The starting design is an antibody Fv that rests its three heavy-chain CDR loops on a mostly helical face of a Cytophagales type II toxin-antitoxin system RelE/ParE family toxin. None of these binders has been made or tested; all structures and binding effects are predictions.

Target: MALQIIWTDEAKEEFRQTVAYLLDAFGDEVTEKHTDKLYHTLETLSQMPFIGKRHAEVPAIRQQVVRPYTVVCYTVVEEFLVVVNLKDSRKGGR

Starting design: VH: QVQLQESGPGLVKPSETLSVTCTVSGGSTTGTLYAWGWIRQPPGKGLEWIGSIHPIFGTNYNPSLKSRVTISVDTSKNQFSLKLSSVTAADTAVYYCARAKMFFGSRSTGGYYYGFDHWGQGTLVTVSS VL: DIQMTQSPSTLSASVGDSVTITCRASQSISNALAWYQQKPGKAPKLLIYKASKLQSGVPSRFSGSGSGTEFTLTISSLQPDDFATYYCQQGDSSSVTFGQGTKLEIK

Folding the sequences together gives this model.
Amino acid sequence: MALQIIWTDEAKEEFRQTVAYLLDAFGDEVTEKHTDKLYHTLETLSQMPFIGKRHAEVPAIRQQVVRPYTVVCYTVVEEFLVVVNLKDSRKGGR
Amino acid sequence: QVQLQESGPGLVKPSETLSVTCTVSGGSTTGTLYAWGWIRQPPGKGLEWIGSIHPIFGTNYNPSLKSRVTISVDTSKNQFSLKLSSVTAADTAVYYCARAKMFFGSRSTGGYYYGFDHWGQGTLVTVSS
Amino acid sequence: DIQMTQSPSTLSASVGDSVTITCRASQSISNALAWYQQKPGKAPKLLIYKASKLQSGVPSRFSGSGSGTEFTLTISSLQPDDFATYYCQQGDSSSVTFGQGTKLEIK
């Protein structure tokens, strides 16, 4: 059964920052393609939440790369898939 | 190319609920770069935004209508809908559905719509006994 | 709520003229302003977004300028097809508002 996706306020703000950066740097087409890819990744995670790599230091957190710009950090709480953070995949692992 | 089409009853009785559905083709209601909005225009008058829905940020409603408005999305049908409760003659208008590309400025400026770049043809809804 | 005030309410002009329509916001909206053209019986058509960006398919005789609280739409070398009503719109995602409209009539 697909989990319900919810976003923390921090993750929403990081999404805003990601979109603003991509629009300024690469324009509409690249940004739309990436945000579509992000959405499809979240749909997959909502159905198969345990495919993301566990965070080494906080095992309840899982990570999924959305190439080339984003790492989705998420956790599962009851029937919810909680998007905790979006990180810039180009700034390295930490 | 994205196309939007409104459908619903053209006549609604006072105190009842006005309901209009927008069918989206040539694009998807799940895209997170877009918000999906409802705008109305009483005959011979200007445009009034009713509200919008975004996959991540949820709904935003015109404060003057907020207590009576519900906007929802059915992603399986690629549709979004407007319900406006407790209607009066003042709610008689052409109802448009439209798509807006979201843009997000710096943190200090917040988020804004670019503008509604695709509109349906509009559907007249008359409130009359 | 951010109020948008257009001026003039009605503008008469001839084919070939250049005209300017002004829109004022009650508080700063940065460049988050759009302009629309609407003809009777038809949906509005987006002309300008982000205050000055021309929407795809819109003739270059349309241009927009301004930021903050004061914005203009300029239509150079008016064509018969340009006689319509024009609306500005501020794009705050929490509370969208439109100007009251400017009717551009043939003189």
């Amino acid at each position: 059964m697909a989990l319900q996706i919810i976003w923390t306020d921090e993750a929403k703000e990081e999404f805003r920052q990601t979109v603003a950066y991509l629009l300024d740097a690469f324009g509409d087409e690249v940004t739309e393609k990436h945000t579509d890819k992000l959405y499809h990744t979240l749909e997959t995670l909502s159905q198969m939440p345990f495919i993301g790599k566990r965070h080494a230091e906080v095992p309840a957190i899982r990570q999924q790369v959305v190439r080339p710009y984003t790492v989705v950090c998420y956790t599962v709480v009851e029937e919810f898939l909680v998007v905790v953070n979006l990180k810039d995949s180009r700034k390295g692992g930490r | 190319q994205v196309q939007l089409q409104e459908s619903g009853p053209g006549l609604v009785k006072p105190s009842e609920t006005l309901s209009v559905t927008c069918t989206v083709s040539g694009g998807s209601t799940t895209g997170t770069l877009y918000a999906w909005g409802w705008i109305r225009q009483p005959p011979g008058k200007g445009l009034e935004w009713i509200g919008s829905i975004h996959p991540i940020f949820g709904t935003n409603y015109n404060p003057s209508l907020k207590s009576r408005v519900t906007i929802s999305v059915d992603t399986s049908k690629n549709q979004f809908s407007l319900k406006l409760s407790s209607v009066t003659a003042a709610d008689t208008a052409v109802y448009y559905c439209a798509r807006a590309k979201m843009f997000f400025g710096s943190r200090s400026t917040g988020g804004y719509y670019y503008g509604f770049d695709h509109w349906g043809q509009g559907t007249l809804v008359t409130v009359s006994s | 709520d951010i109020q948008m005030t257009q001026s003039p309410s009605t503008l008469s002009a001839s084919v070939g003229d250049s005209v300017t329509i002004t829109c004022r916001a009650s508080q700063s909206i940065s460049n988050a302003l759009a302009w629309y053209q609407q003809k009777p019986g038809k949906a509005p058509k987006l002309l300008i977004y982000k205050a000055s960006k021309l929407q795809s398919g819109v003739p270059s005789r349309f241009s927009g300028s301004g930021s903050g609280t004061e914005f203009t739409l300029t239509i150079s070398s008016l064509q018969p097809d340009d006689f319509a009503t024009y609306y500005c719109q501020q794009g705050d995602s929490s509370s969208v508002t439109f100007g009251q409209g400017t009717k551009l009539e043939i003189k």

Numbering runs sequentially along each chain, and binder residues are marked heavy. In CDR-H1, heavy T30 and T32 meet target Y39, while heavy L33 and Y34 meet target E32. In CDR-H2, heavy I56 and F57 cover a patch around target F15. In CDR-H3, heavy F104 lies across target R16, V19 and A20, and heavy K101 and R107 form salt bridges with target D28 and E13, respectively. The starting design serves as the current lead until a mutant beats it.

## Mutant 1: heavy 32, 34 and 107

Heavy T32 touches target F15 and Y39, heavy Y34 hydrogen-bonds to target E32, and heavy R107 pairs with target E13. Do T to I at position 32, Y to K at 34 and R to Q at 107 strengthen binding?

Result: No, predicted binding weakens sharply. Heavy I32 adds target L38 and heavy K34 forms a salt bridge with target E32, but heavy Q107 lets go of target E13. Losing that charge pair or the ring at 34 may outweigh the gains.

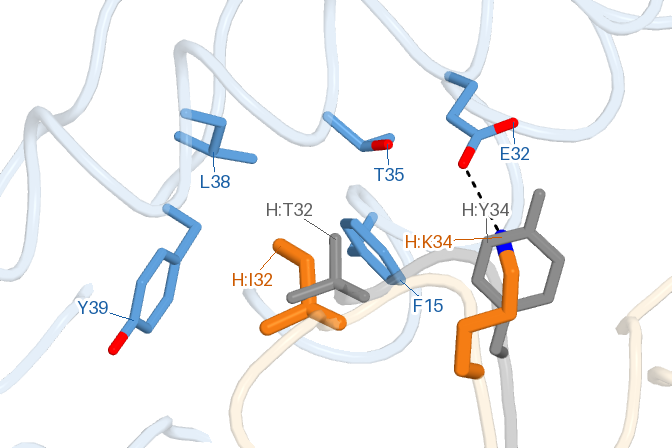
Heavy T to I at 32 and Y to K at 34 near target F15, E32 and Y39, with old side chains gray, new ones orange and target residues blue. Dashes in these pictures mark polar contacts in a single prediction; a bond that most other predictions lack is treated as absent in the text.

## Mutant 2: heavy 34, 104 and 111

Heavy Y34 bonds to target E32, heavy F104 covers target R16, V19 and A20, and heavy G111 has no lasting contact. Would Y to L at position 34, F to Y at 104 and G to Y at 111 be an upgrade?

Result: No, a large predicted downgrade. The binder cannot be placed reliably, so contacts offer no explanation and no single mutation can be blamed.

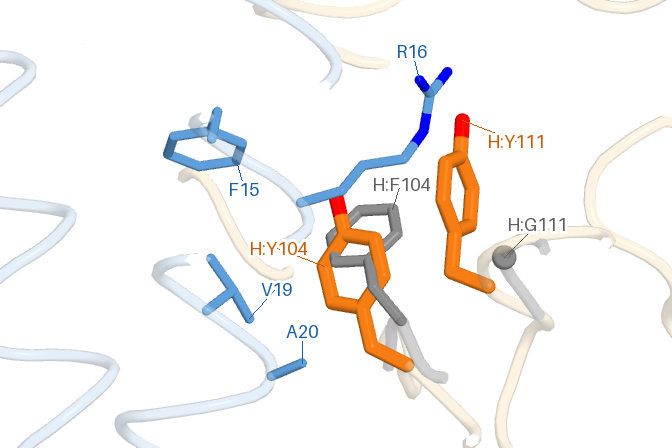
Heavy F to Y at 104 and G to Y at 111, with target F15, R16, V19 and A20.

## Mutant 3: heavy 30 and 57

Heavy T30 rests on target Y39, and heavy F57 on target K12, F15 and R16. With T to M at position 30 and F to W at 57, would the binder lose grip?

Result: Yes, its predicted grip loosens greatly, and the modelled position is again uncertain. Both replacements are bulkier, so crowding is one possible cause.

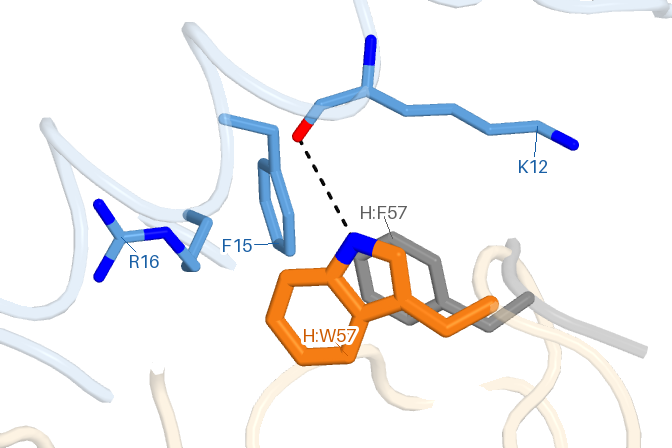
Heavy F to W at 57, with target K12, F15 and R16.

## Mutant 4: heavy 33 and 34

Heavy L33 and Y34 both touch target E32, the tyrosine with a hydrogen bond. Would L to Y at position 33 and Y to R at 34 make the complex more or less stable?

Result: Less stable, in the prediction. Heavy Y33 spreads over target V19, T31, E32 and T35 and hydrogen-bonds to target D28, while heavy R34 pairs with target E32. Heavy F57 loses target R16, so the added contacts may come at the cost of fit elsewhere.

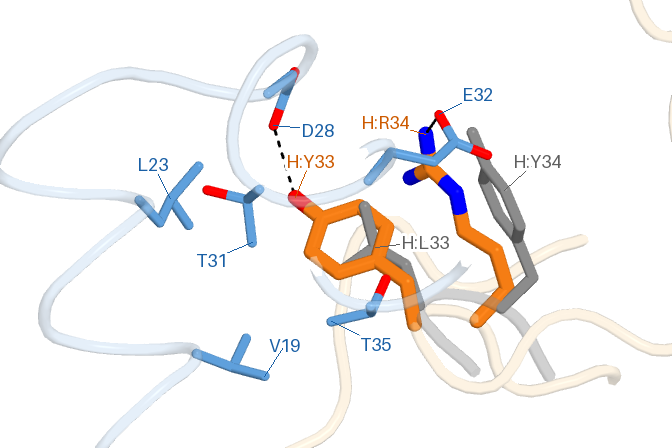
Heavy L to Y at 33 and Y to R at 34, with target V19, D28, T31, E32 and T35.

## Mutant 5: heavy 34

Heavy Y34 lies against target E32 and hydrogen-bonds to it. Does Y to W at position 34 give stronger binding than the current lead?

Result: No, predicted binding is about the same, and the tyrosine stays. Heavy W34 keeps both interactions, probably because it too is an aromatic hydrogen-bond donor.

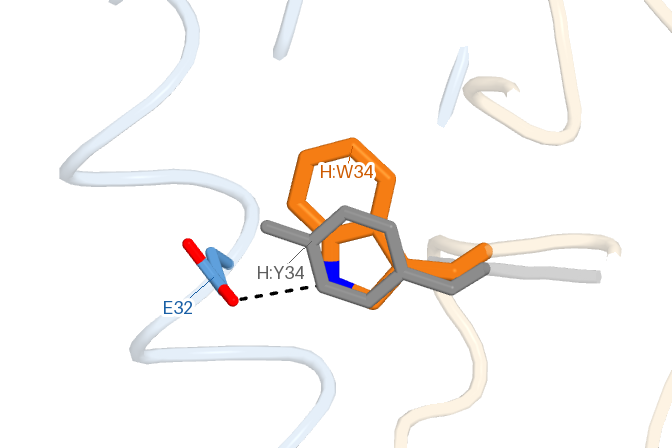
Heavy Y to W at 34, with target E32.

## Mutant 6: heavy 56 and 108

Heavy I56 touches target W7 and F15, while heavy S108 has no regular partner. Suppose I to V at position 56 and S to P at 108 go in. Is that an upgrade?

Result: Yes, a predicted upgrade, and this becomes the current lead. Heavy V56 keeps its partners and adds target K12, and heavy H54 now meets target F15. The smaller valine may let CDR-H2 settle closer. Heavy P108 stays off the target but could stiffen CDR-H3.

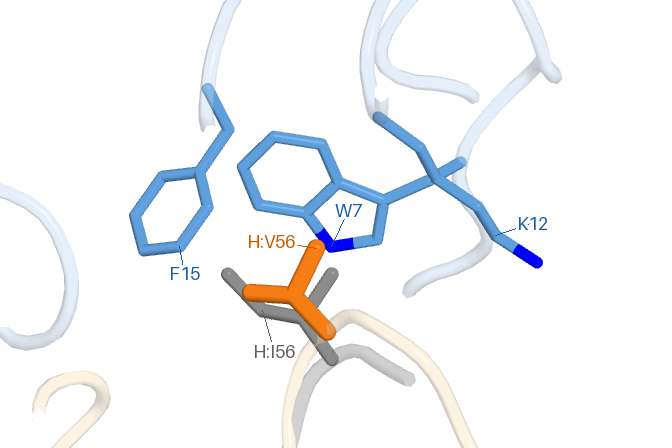
Heavy I to V at 56, with target W7, K12 and F15.

## Mutant 7: heavy 34 and 112

Heavy Y34 bonds to target E32, and in the current lead heavy Y112 leans on target R16. Would Y to I at position 34 and Y to D at 112 loosen the grip?

Result: Yes, the predicted grip loosens. Heavy D112 forms a salt bridge with target R16, but heavy I34 cannot donate a side-chain hydrogen bond and leaves target E32. Heavy K101 also loses its bridge to target D28. The new pair apparently fails to repay these losses.

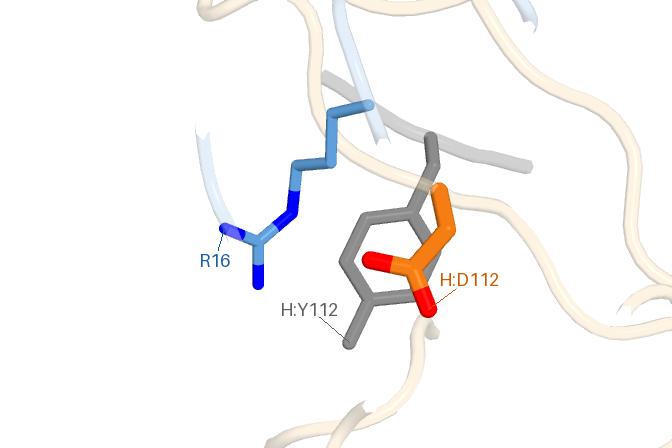
Heavy Y to D at 112, with target R16.

## Mutant 8: heavy 30 and 56

Heavy T30 touches target Y39, and heavy V56 sits among target W7, K12 and F15. Is the complex more or less stable with T to I at position 30 and V to F at 56?

Result: It is predicted to be much less stable. Heavy I30 keeps target Y39. Heavy F56 trades target K12 for L38, Y39 and L42, while heavy H54 loses target F15 and heavy F57 loses target R16. The large ring may displace its own loop.

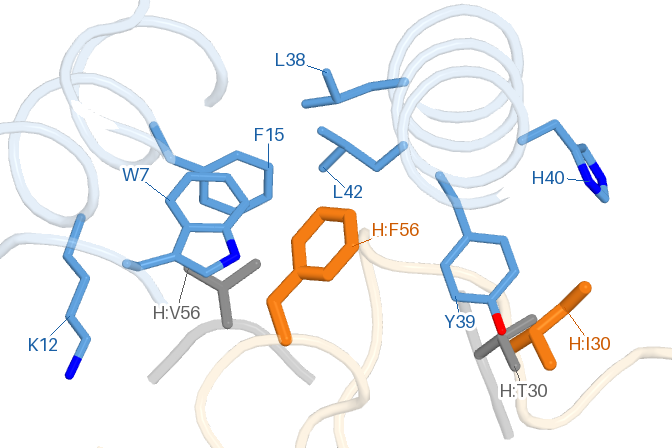
Heavy V to F at 56 and T to I at 30, with target W7, F15, L38, Y39 and L42.

## Mutant 9: heavy 101

Heavy K101 forms a salt bridge with target D28. Does K to R at position 101 strengthen binding?

Result: Yes, stronger binding is predicted, and the current lead takes on heavy R101. Arginine keeps the positive charge facing the acid, yet here it only grazes target D28, so the contacts do not explain the gain.

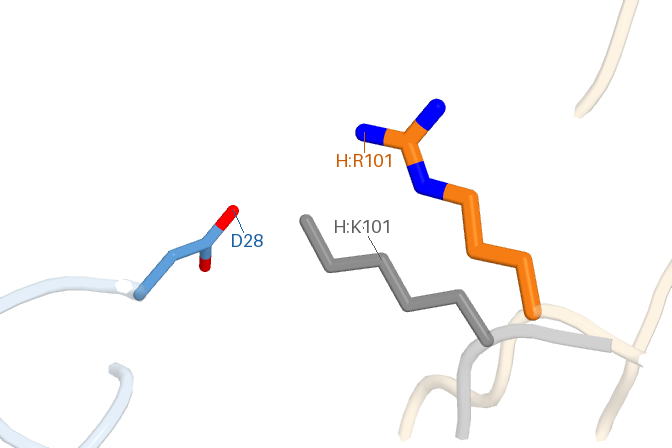
Heavy K to R at 101, with target D28.

## Mutant 10: heavy 111

Heavy G111 now just brushes target R16. Would G to D at position 111 be an upgrade?

Result: No, a predicted downgrade, although heavy D111 lies against target R16 and forms a salt bridge with it. The loop may need glycine's flexibility, or the pairing may not repay the cost of stripping water from the charges.

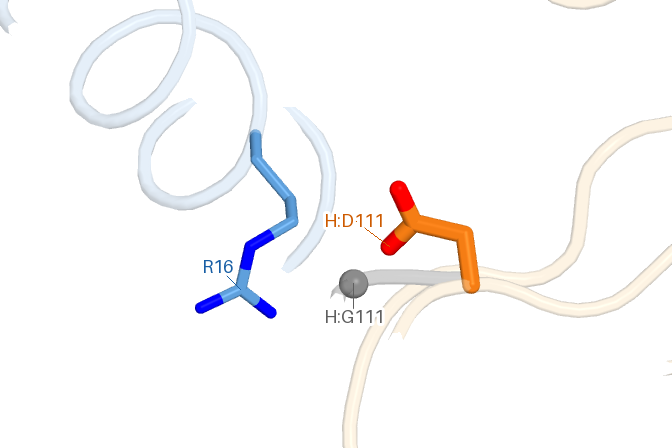
Heavy G to D at 111, with target R16.

## Mutant 11: heavy 32

Heavy T32 sits against target F15 and Y39. Would T to L at position 32 cost the binder grip?

Result: No, its predicted grip tightens, and the mutation joins the current lead. Heavy L32 keeps both aromatic partners and reaches target T35 and L38. A longer, nonpolar side chain probably fills this hydrophobic patch better than threonine.

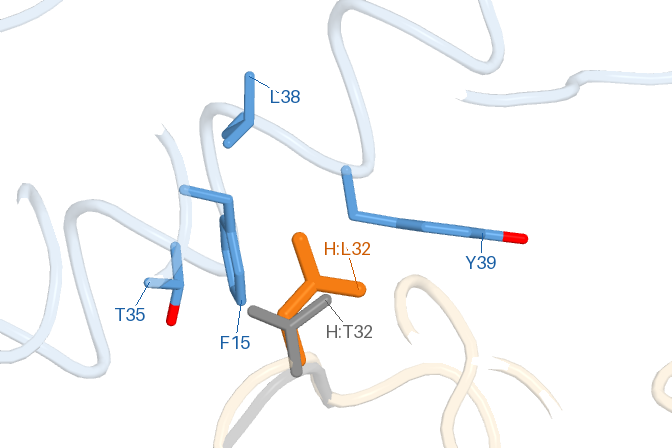
Heavy T to L at 32, with target F15, T35, L38 and Y39.

## Mutant 12: heavy 31, 55 and 105

Heavy G31, P55 and G105 make no consistent contact with the target. Would G to R at position 31, P to L at 55 and G to L at 105 leave the complex more or less stable?

Result: More stable, as computed, and all three carry forward. Heavy R31 forms salt bridges with target E32 and D36, heavy L55 rests on target Y39, and heavy L105 stays clear. Heavy L32 slips off target T35, and heavy Y34 retains only its hydrogen bond. Either the new charge pairing or the extra cover on the aromatic ring could explain the gain.

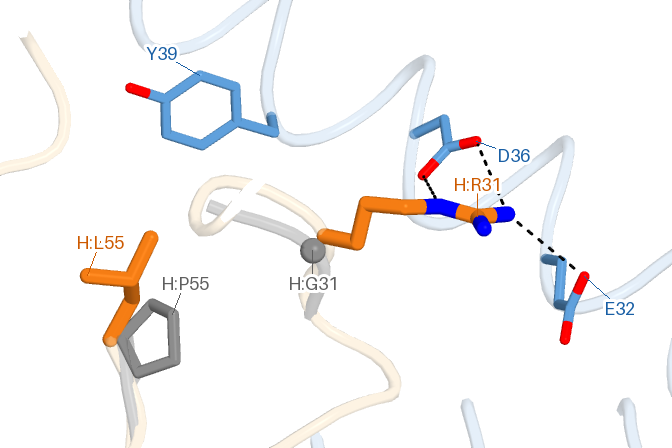
Heavy G to R at 31 and P to L at 55, with target E32, D36 and Y39.

## Mutant 13: heavy 32 and 55

Heavy L32 touches target F15, L38 and Y39, and heavy L55 shares target Y39. Do L to V at position 32 and L to I at 55 strengthen binding?

Result: No, predicted binding weakens. Heavy V32 exchanges target L38 for T35, while heavy I55 keeps target Y39. Heavy H54 and V56 lose target F15 and K12, respectively. Side chains that branch next to the backbone may fit here less well than leucine.

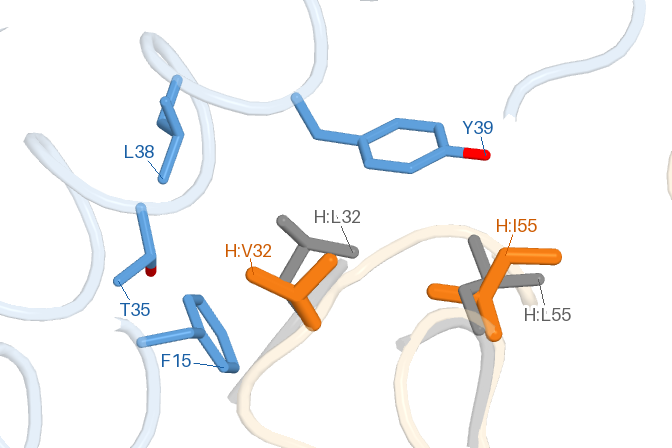
Heavy L to V at 32 and L to I at 55, with target F15, T35, L38 and Y39.

## Mutant 14: heavy 30, 32 and 34

Heavy T30 meets target Y39, heavy L32 fills the patch beside it, and heavy Y34 bonds to target E32. Are T to R at position 30, L to I at 32 and Y to Q at 34 an upgrade?

Result: No, a predicted downgrade. Heavy R30 adds a salt bridge to target E43 and heavy I32 still covers the patch, but heavy Q34 scarcely reaches target E32. The lost hydrogen bond may matter, as may heavy H54 leaving target F15 and heavy F104 leaving target L23.

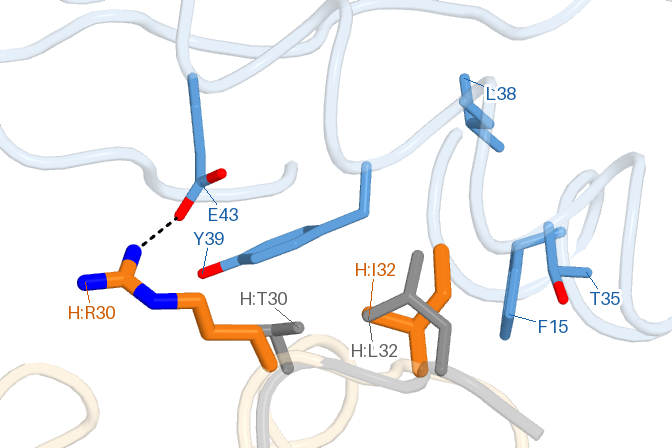
Heavy L to I at 32 and T to R at 30, with target F15, L38, Y39 and E43.

## Mutant 15: heavy 31, 35 and 109

Heavy R31 pairs with target E32 and D36, heavy A35 is off the interface, and heavy T109 skims target R16. Would R to G at position 31, A to S at 35 and T to G at 109 loosen the grip?

Result: No, the predicted grip is about the same, and the current lead stands. The salt bridges at 31 vanish and heavy S35 touches nothing, but heavy G109 and R107 gain backbone hydrogen bonds with target E13 and R16, respectively. Either these compensate or the bridges contribute little.

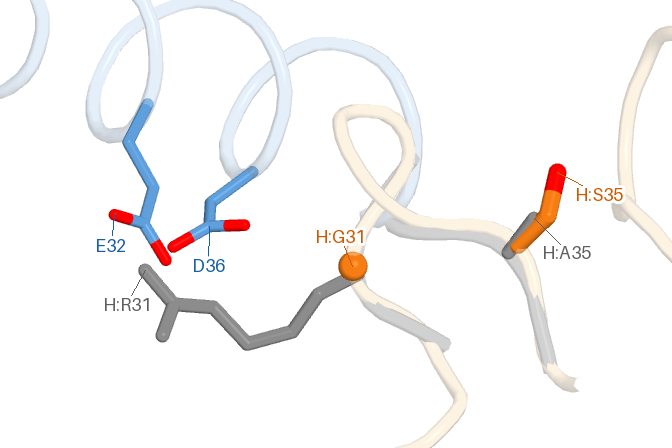
Heavy R to G at 31 and A to S at 35, with target E32 and D36.

## Mutant 16: heavy 33, 101 and 104

Heavy L33 touches target T31 and E32, heavy R101 now bridges to target D28, and heavy F104 spans target R16, V19, A20 and L23. Do L to E at position 33, R to G at 101 and F to L at 104 make the complex more or less stable?

Result: Far less stable, by prediction. Heavy E33 hydrogen-bonds to target T35 but puts a negative charge beside target E32, which loses its bond to heavy Y34. Heavy G101 and L104 both disengage. Repulsion and lost contacts probably add up.

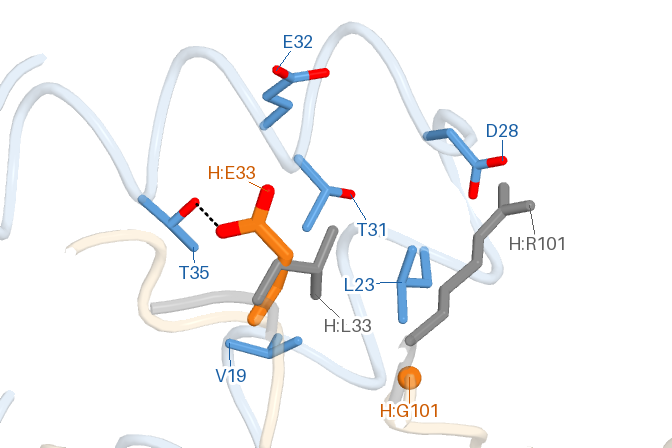
Heavy L to E at 33 and R to G at 101, with target V19, L23, D28, E32 and T35.

## Mutant 17: heavy 104 and 110

Heavy F104 covers target R16, V19, A20 and L23, and heavy G110 lightly brushes target E13 and R16. Do F to I at position 104 and G to D at 110 strengthen binding?

Result: No, predicted binding roughly matches the current lead, which is kept. Heavy I104 holds only target V19 and A20, and heavy D110 finds no partner. Heavy P108 and Y112 pick up target R16, perhaps offsetting the smaller footprint.

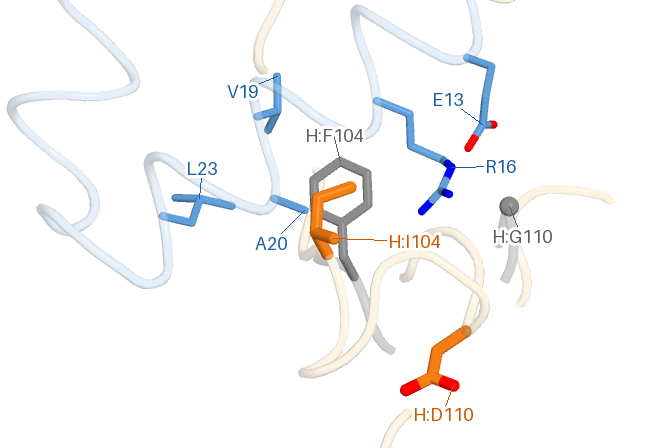
Heavy F to I at 104 and G to D at 110, with target E13, R16, V19, A20 and L23.

## The final design

Mutant 12 is the best overall, with a confidently modelled interface and much better predicted binding than the start. It carries heavy R31, L32, L55, V56, R101, L105 and P108.

Final design: VH: QVQLQESGPGLVKPSETLSVTCTVSGGSTTRLLYAWGWIRQPPGKGLEWIGSIHLVFGTNYNPSLKSRVTISVDTSKNQFSLKLSSVTAADTAVYYCARARMFFLSRPTGGYYYGFDHWGQGTLVTVSS VL: DIQMTQSPSTLSASVGDSVTITCRASQSISNALAWYQQKPGKAPKLLIYKASKLQSGVPSRFSGSGSGTEFTLTISSLQPDDFATYYCQQGDSSSVTFGQGTKLEIK

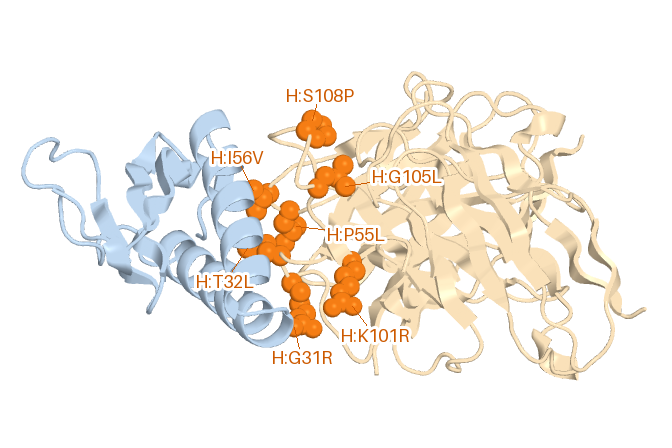
The whole final complex, with the target pale blue, the binder pale orange and side chains that differ from the start as orange spheres.

## What this target wants

The predictions favor well-fitted nonpolar side chains over target W7, F15, L38 and Y39. Leucine at heavy 32 has the clearest support, since it helps on its own. Around it sit heavy T30, H54, L55, a compact V56 and the ring of F57. Target V19 and A20 take a hydrophobic residue at heavy 104, where phenylalanine serves and isoleucine appears tolerable.

Along the acidic edge, the predictions favor arginine at heavy 101 facing target D28, and an aromatic hydrogen-bond donor, tyrosine or tryptophan, at heavy 34 facing target E32. Heavy L33 sits alongside, and heavy R31 complements target E32 and D36 but may be dispensable.

They disfavor aspartate at heavy 111 and, judging only from combined mutations, large rings at heavy 56, tryptophan at heavy 57, an acid at heavy 33 and nonaromatic residues at heavy 34. Extra salt bridges or a wider footprint do not reliably improve predicted binding, especially when neighboring contacts are lost.